The target was the damage-inducible protein DinB from Bacillales, or possibly one domain of it.

Target sequence: MTRTHHAIEMFDYHIWANKTLFNRLVELQNDVYHQEIQSVFPSISKVVSHMYIVDQLWFHIISGVSMSEALEIEKVETDTRSIEKIVLMFQELYDRYRDLLNNQVDLDEVVVLDTPWAGRRETSLSEMVMHLVTHGSYHRGNITAMLRQMGHPSVTTDLTSYWYADRT

The starting design was a helical minibinder of 67 residues: MFEKTFREFLRRFRNAIVSEAPKLREEFRDFVEELREAGDPLYELALFIYIDSDPDQFYAYEGALDQ

Here is the predicted structure of the unmutated complex.
């Protein structure tokens, strides 16, 4: 059997999509990245910081570590870091994710998730990965809109763009 | 008790205009620290909300306070 699990394929998309958009942010440099704008998030840096911290939170949830043990309020405030620094932090986090996911025998096995905001739910690792993917797409849309409001073209990061990017 | 204050923060976040949100977030950060220092069971929920910072989800968070 040579088929890769759909969740792994979508996680690879998630990494590619974030890398593609963040490389555009690196091109536009830190004054665009930190620029204040009237939006739900007041700057792109706050959207990217949120995306990083939520991906970090889910890494710990999947690993079985309590949120209060894994995260401290001071360590989740990453919006003041440069775009270059946060890109490295994403890369390091996604390397750890890849090790975590590659060690799983059954990505569809039922797991109990018990969270302060939603309570108890039966889920699977594959469903949690799909949350990461959809959450990333949600906020990349915010960033694209913010870039256009600032007068800058974005890049496309939808799934079909990924399909054709593979050839390079 | 902390629950009443927490519900008030959620209402303020839901109703805040964009210019009000940064200062409100700073006030909420202080409240999260109060919960941590007190060892209050609401701390983990408050920390999650602070991390998420998505105003469109505050309806769901109010439901979480009801369990």
């Amino acid at each position: 059997m040579t088929r890769t699990h759909h969740a792994i394929e979508m996680f690879d998309y998630h990494i590619w999509a974030n890398k593609t958009l963040f490389n555009r942010l690196v091109e536009l440099q830190n004054d665009v990245y930190h620029q204040e704008i009237q939006s739900v998030f007041p700057s792109i840096s706050k959207v990217v910081s949120h995306m990083y911290i939520v991906d970090q939170l889910w890494f710990h949830i999947i690993s079985g570590v309590s949120m209060s043990e894994a995260l401290e309020i001071e360590k989740v405030e990453t919006d003041t870091r440069s775009i270059e620094k946060i890109v490295l932090m994403f890369q390091e986090l996604y390397d750890r994710y890849r090790d975590l996911l590659n060690n799983q025998v059954d990505l569809d096995e039922v797991v109990v998730l018990d969270t302060p905001w939603a309570g108890r739910r039966e889920t699977s690792l594959s469903e949690m990965v799909m949350h990461l993917v959809t959450h990333g797409s949600y906020h990349r849309g915010n960033i694209t809109a913010m870039l256009r409001q600032m007068g800058h073209p974005s890049v496309t990061t939808d799934l079909t763009s990924y399909w054709y990017a593979d050839r390079t | 008790m902390f629950e009443k204050t927490f519900r008030e923060f959620l209402r303020r976040f839901r109703n805040a205009i964009v210019s009000e949100a940064p200062k409100l977030r700073e006030e909420f950060r202080d409240f999260v620290e109060e919960l941590r220092e007190a060892g209050d069971p609401l701390y983990e929920l408050a920390l999650f909300i602070y991390i998420d910072s998505d105003p469109d989800q505050f309806y769901a968070y109010e439901g979480a306070l009801d369990q």

The site on DinB combined helical residues, among them His50, Trp58, Leu71, Glu72, His131 and Tyr138, with two loop segments, Gln38 to Pro42 and Pro116 to Trp117. The binder initially engaged it mainly through helix 3. All structures and outcomes described here were computed, and none was confirmed by experiment. Every mutation was in the binder, and each variant was built from and compared with the current lead.

Asp52→Gln + Ser53→Ala increased predicted affinity and became the current lead. In helix 3, Asp52 had rested against target His50, with a backbone hydrogen bond between them. The longer, neutral glutamine lay against target Val54 and hydrogen-bonded to Trp58 and His131. Loop residue 53 only grazed the target before and after, so the amide, which can both donate and accept hydrogen bonds, was the likelier contributor, although it was not tested alone.

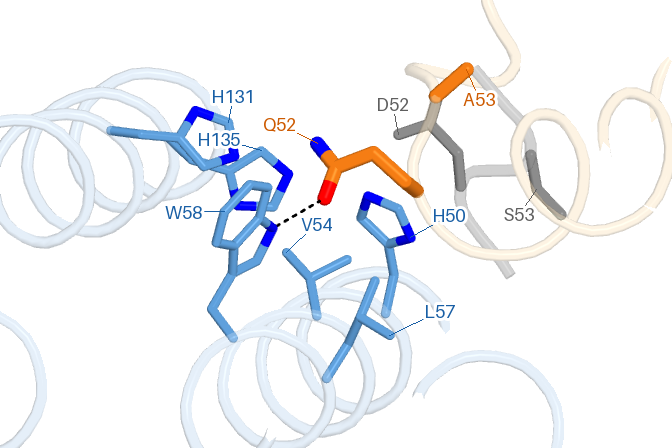
Asp52→Gln + Ser53→Ala with target His50, Val54, Trp58 and His131; old side chains are gray, new ones orange and target residues blue. Throughout, dashed lines are the polar contacts of just the one model drawn; the text goes by what most predictions agree on, which may be fewer bonds.

Gln52→Arg was predicted to bind far more weakly, and no reliable binding arrangement emerged. A long, positively charged side chain probably could not reproduce the amide's fit against target Trp58 and His131.

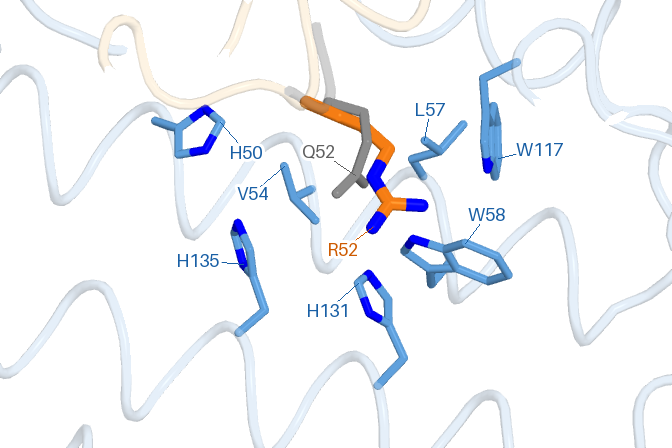
Gln52→Arg with target Val54, Trp58 and His131.

With Tyr43→Glu + Gln57→Glu, the modelled interface deteriorated. Tyr43 in helix 3 had leaned on target Glu72 and hydrogen-bonded to it, whereas glutamate brought two negative charges together, a plausible source of repulsion. Residue 57 in helix 4 lost only a faint contact with target Tyr138.

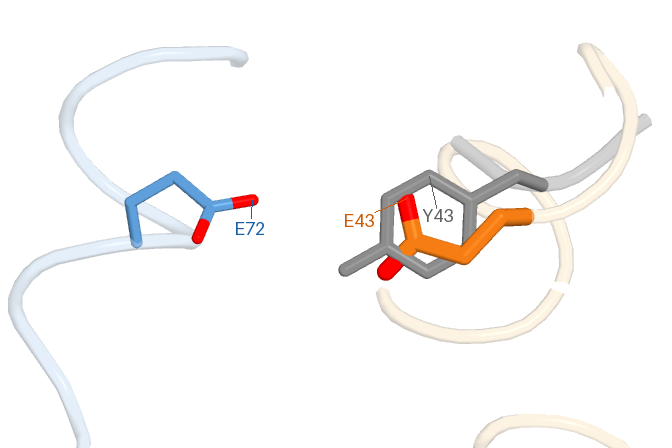
Tyr43→Glu with target Glu72.

Tyr43→Gln + Leu47→Phe + Gln52→Tyr + Pro55→His gave a much poorer predicted binder that could not be placed with confidence. Besides altering the hydrogen-bonding residues 43 and 52, it put aromatic rings where Leu47 had met target Leu71 and Pro55 had met target Val40 and Phe41. Crowding was possible, but no single mutation could be blamed.

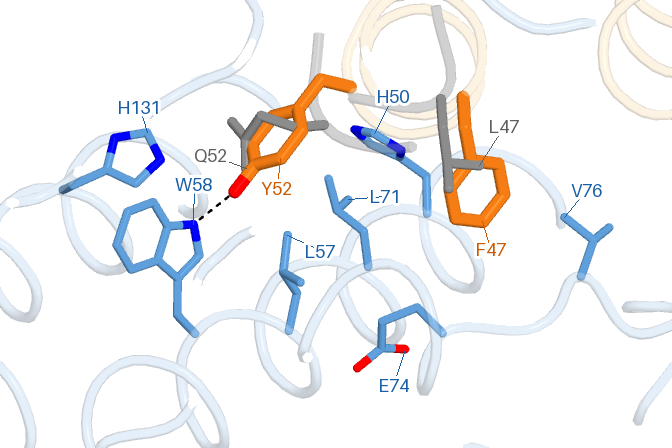
Gln52→Tyr + Leu47→Phe with target Trp58, Leu71 and His131.

Predicted affinity decreased with Tyr43→Trp + Gln52→Met. Tryptophan still lay against target Glu72, and methionine settled among target Val54, Leu57 and Trp58, but both positions lost their hydrogen bonds. Nonpolar contact, even with additional packing elsewhere, apparently did not make up for them.

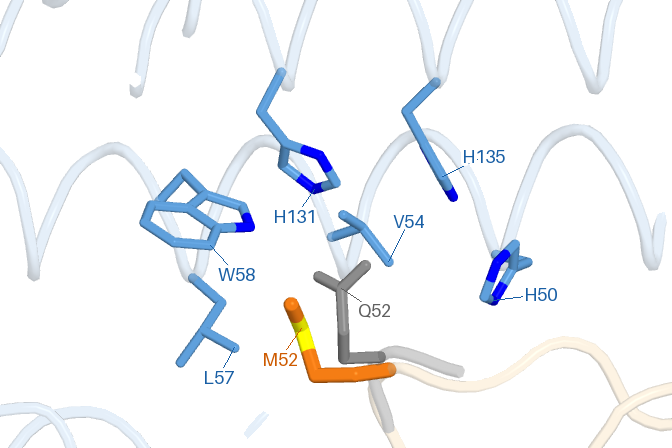
Gln52→Met with target Val54, Leu57, Trp58 and His131.

Val18→Ile + Glu44→Tyr + Asp54→Gly + Gly63→Pro was predicted to bind more tightly, and all four mutations were carried forward. Tyr44 in helix 3 kept the packing against target Ser68, Pro116 and Trp117, and exchanged a hydrogen bond to Ser68 for one to Glu72. A neutral ring bearing a hydroxyl plausibly suited that acidic neighbor better than a carboxylate had. In helix 2, residue 18 shifted from target Gln38 and Ser39 to Ser39 and Val40. Loop residue 54 gave up its hydrogen bond to target Tyr138, which binder Asp56 and Gln57 now engaged, while residue 63 still had no lasting contact. The individual contributions remained unresolved.

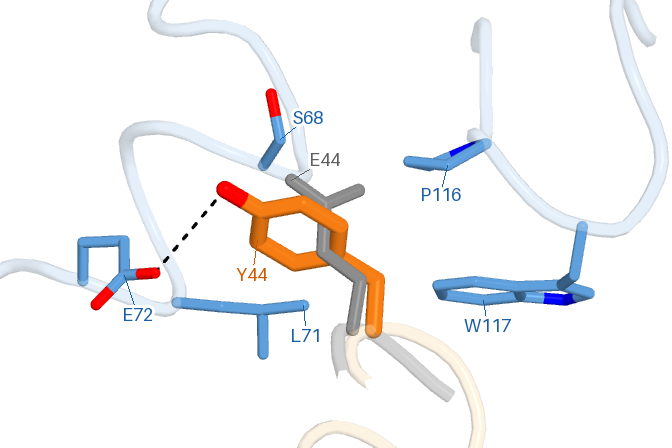
Glu44→Tyr with target Ser68, Glu72, Pro116 and Trp117.

Pro22→Met + Gln52→Leu sharply decreased predicted affinity and left the binder's position uncertain. Pro22 in helix 2 had sat against target Pro42, and leucine at 52 had no polar group to offer target Trp58 and His131. Either change could have mattered.

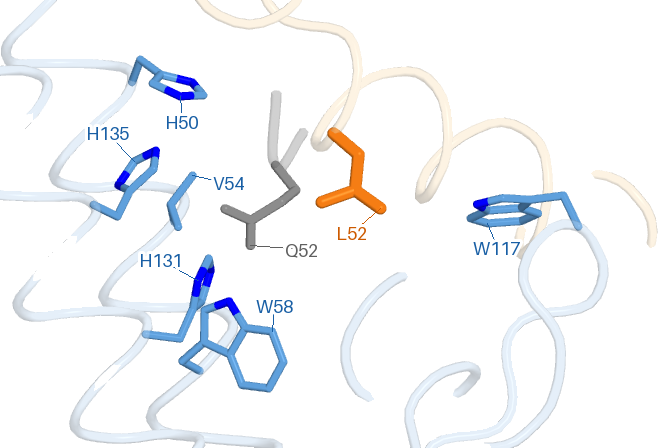
Gln52→Leu with target His50, Trp58 and His131.

The Pro55→Ala variant was a poorer predicted binder. Proline, at the start of helix 4, had rested on target Phe41, while alanine merely brushed Val40. The loss of contact between the two rings was a likely cause, perhaps together with a less constrained backbone.

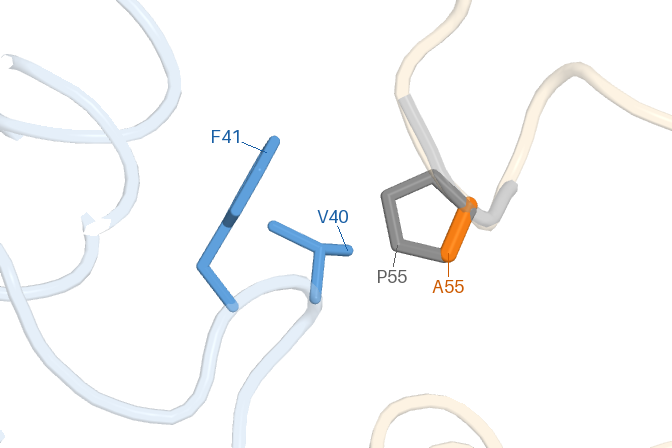
Pro55→Ala with target Val40 and Phe41.

Ala21→Leu greatly improved the modelled interface and became the current lead. From helix 2, alanine had scarcely reached target Val40, whereas leucine was long enough to pack against it. Binder Gln52 also gained a backbone hydrogen bond to target His135. Covering the hydrophobic valine may therefore have helped to seat helix 3 as well.

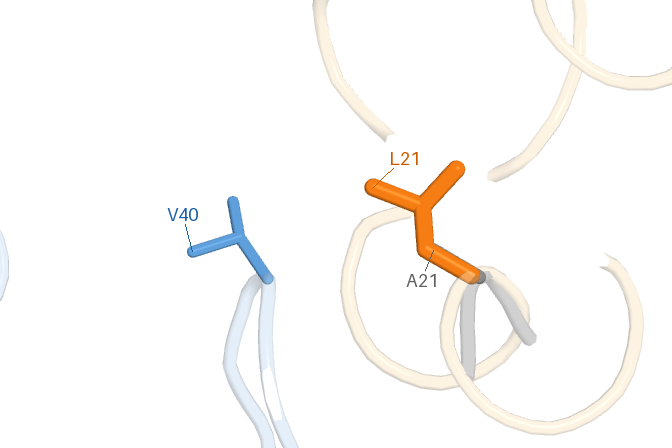
Ala21→Leu with target Val40.

Pro22→Ala + Asp40→Ser was predicted to bind more weakly. Pro22 had touched both Phe41 and Pro42 of the target, and alanine retained only Pro42. Loop residue 40 of the binder made no persistent contact in either form, which pointed tentatively to the lost proline.

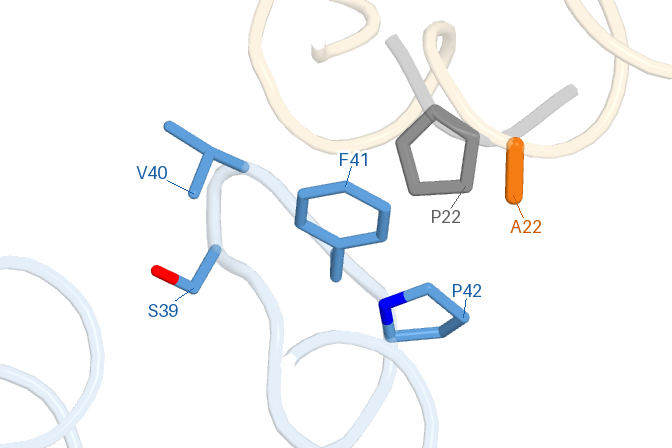
Pro22→Ala with target Phe41 and Pro42.

After Leu45→Ala + Leu47→Val + Ile51→Met + Gln57→Leu, predicted affinity decreased steeply, with no dependable model of the complex. In helix 3, Leu45 had contacted target Trp117, Leu47 target Leu71, and Ile51 target Leu71 and Lys75. Shortening the leucines probably thinned this hydrophobic face, while Leu57 lacked a polar side chain for target Tyr138, to which Gln57 had hydrogen-bonded.

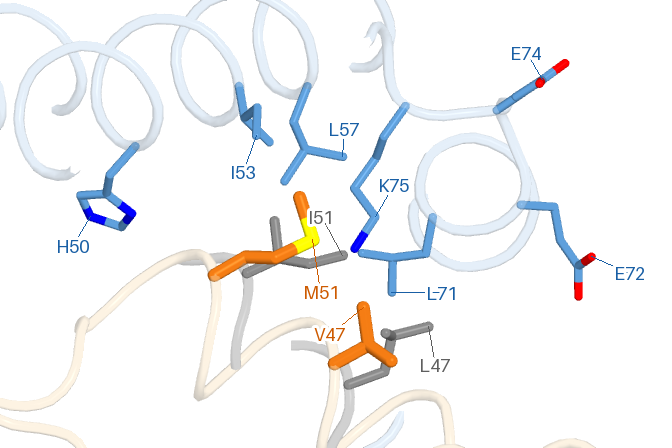
Ile51→Met + Leu47→Val with target His50, Leu71 and Lys75.

Met1→Gly + Gln52→Glu produced a far poorer predicted binder, again without a trustworthy placement. Met1 had made no stable target contact, so suspicion fell on position 52. Glutamate has nearly the shape of glutamine, but its charge and lack of a hydrogen-bond donor may have been unsuitable beside target Trp58 and His131.

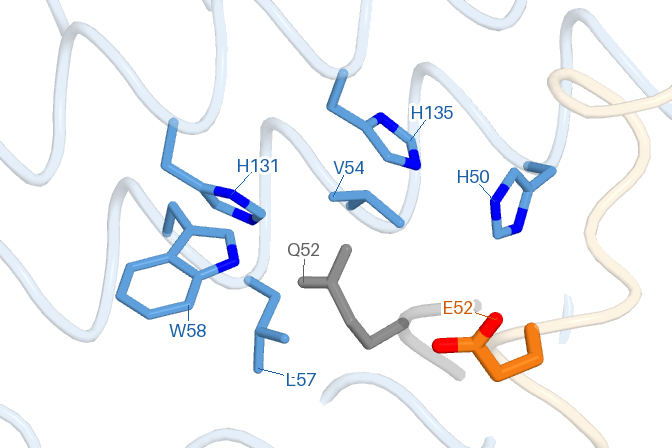
Gln52→Glu, laid onto the current lead's pose, with target His50, Trp58, His131 and His135.

The modelled interface deteriorated markedly with Ala53→Ser + Asp56→Met, and the binder adopted a different pose. Asp56 in helix 4 had touched target Val40 and hydrogen-bonded to Tyr138, but methionine lay against target Val111 instead. Residue 53 moved from the edge of target His50 to Met67. Losing the aspartate's contacts may have encouraged the shift.

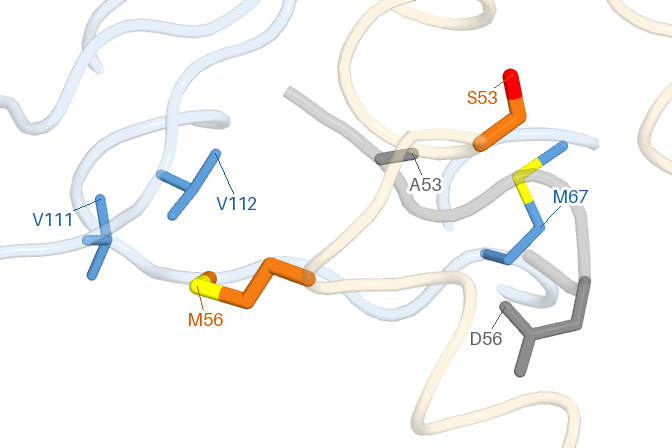
Asp56→Met + Ala53→Ser, with the old binder laid onto the new pose, and target Met67, Val111 and Val112.

Leu45→Ser + Phe48→Asp + Tyr50→His + Gln57→Phe was predicted to bind much more weakly and yielded no convincing arrangement. Phe48 in helix 3 had spanned target Met67, Leu71 and Trp117, with Leu45 also on Trp117, and small polar replacements were presumably a poor match for this nonpolar patch. Residue 57 also lost the amide it had offered target Tyr138. Tyr50 had no regular partner on the target.

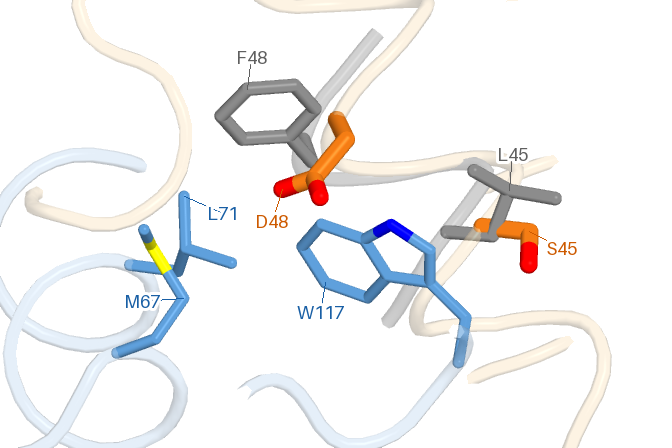
Phe48→Asp + Leu45→Ser, laid onto the current lead's pose, with target Met67, Leu71 and Trp117.

Leu47→Gly + Ala53→Tyr brought a large decrease in predicted affinity, and the binding geometry was unresolved. Glycine removed the side chain that had met target Leu71 and may have loosened helix 3. Tyrosine added bulk where alanine had just skimmed target His50.

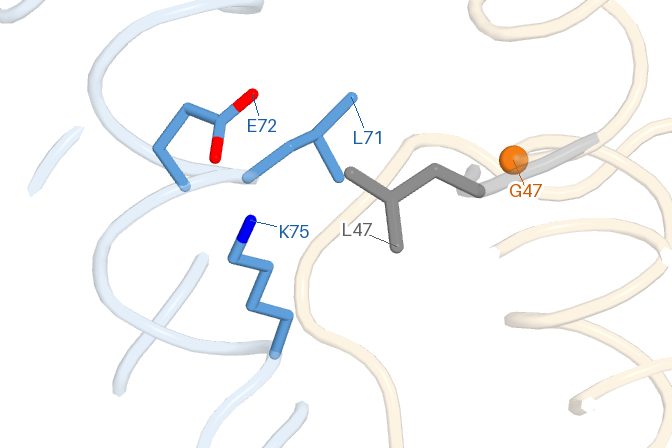
Leu47→Gly, laid onto the current lead's pose, with target Leu71, Glu72 and Lys75.

With Leu45→Glu + Tyr50→Leu, the design was a much poorer predicted binder. Local contacts explained little, since residue 45 still met target Trp117 and residue 50 remained unengaged. Elsewhere, however, Leu21 left target Val40, and Gln52 lost its backbone hydrogen bonds to target His50 and His135. A charge beside the tryptophan may have disturbed the seating of the whole binder.

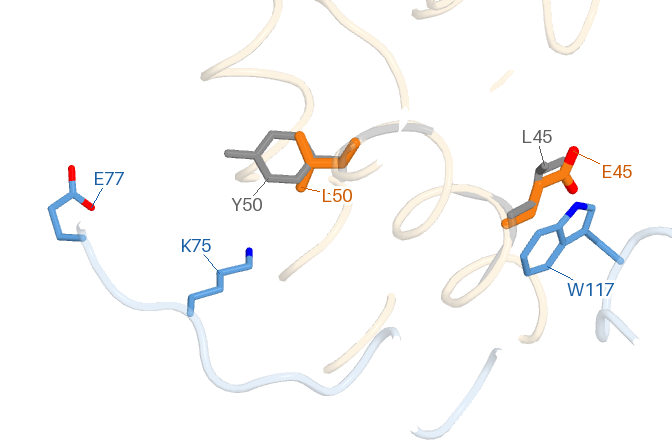
Leu45→Glu + Tyr50→Leu with target Lys75, Glu77 and Trp117.

Arg12→Glu + Ile18→Pro + Tyr44→Asn + Gln52→Asn made the modelled interface deteriorate severely. Proline, which tends to disrupt helices, lost target Val40. Asn44 kept only glancing contacts and no hydrogen bond to target Glu72, while the shorter amide at 52 reached target Trp58 but none of the histidines. Residue 12 in helix 1 stayed outside the interface. New packing around target Pro116 and Trp117 evidently did not compensate.

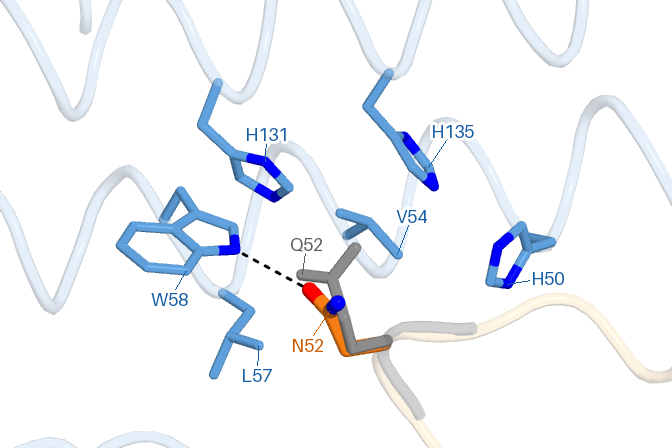
Gln52→Asn with target His50, Trp58, His131 and His135.

The best design overall carried Val18→Ile + Ala21→Leu + Glu44→Tyr + Asp52→Gln + Ser53→Ala + Asp54→Gly + Gly63→Pro. It was predicted to bind far more tightly than the starting design, with a confidently modelled interface.

Final sequence: MFEKTFREFLRRFRNAIISELPKLREEFRDFVEELREAGDPLYYLALFIYIQAGPDQFYAYEPALDQ

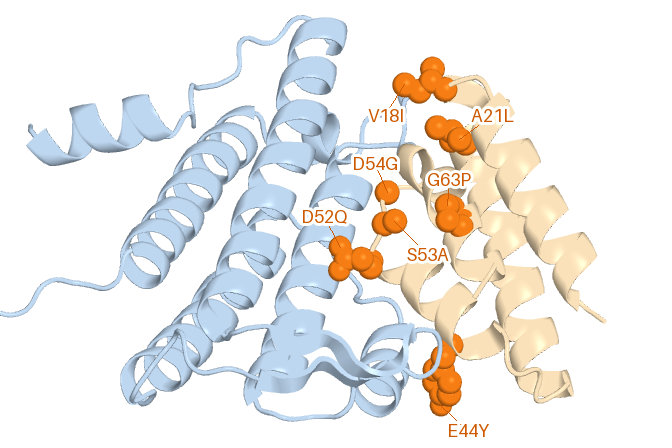
The final complex, with the target in pale blue, the binder in pale orange and side chains that differ from the start as orange spheres.

The predictions favored a binder whose helix 3 combined a hydrophobic face with well-placed hydrogen bonds. Leu45, Leu47, Phe48 and Ile51 covered the target's Met67, Leu71 and Trp117 patch, and tyrosines at 43 and 44 bonded to target Glu72. At 52 they favored glutamine, a neutral amide long enough to reach both Trp58 and His131 of the target. Beyond helix 3, they favored nonpolar side chains against the target's Val40 to Pro42 loop, most clearly Leu21 and Pro55, with less direct support for Ile18 and Pro22. Polar Asp56 and Gln57 engaged target Tyr138.

The predictions argued against replacing Gln52 and against alanine at 21 or 55. On the evidence of combined mutations, they also disfavored acidic residues facing target Glu72, smaller or charged residues on the hydrophobic face, and hydrophobic replacements for side chains that made hydrogen bonds.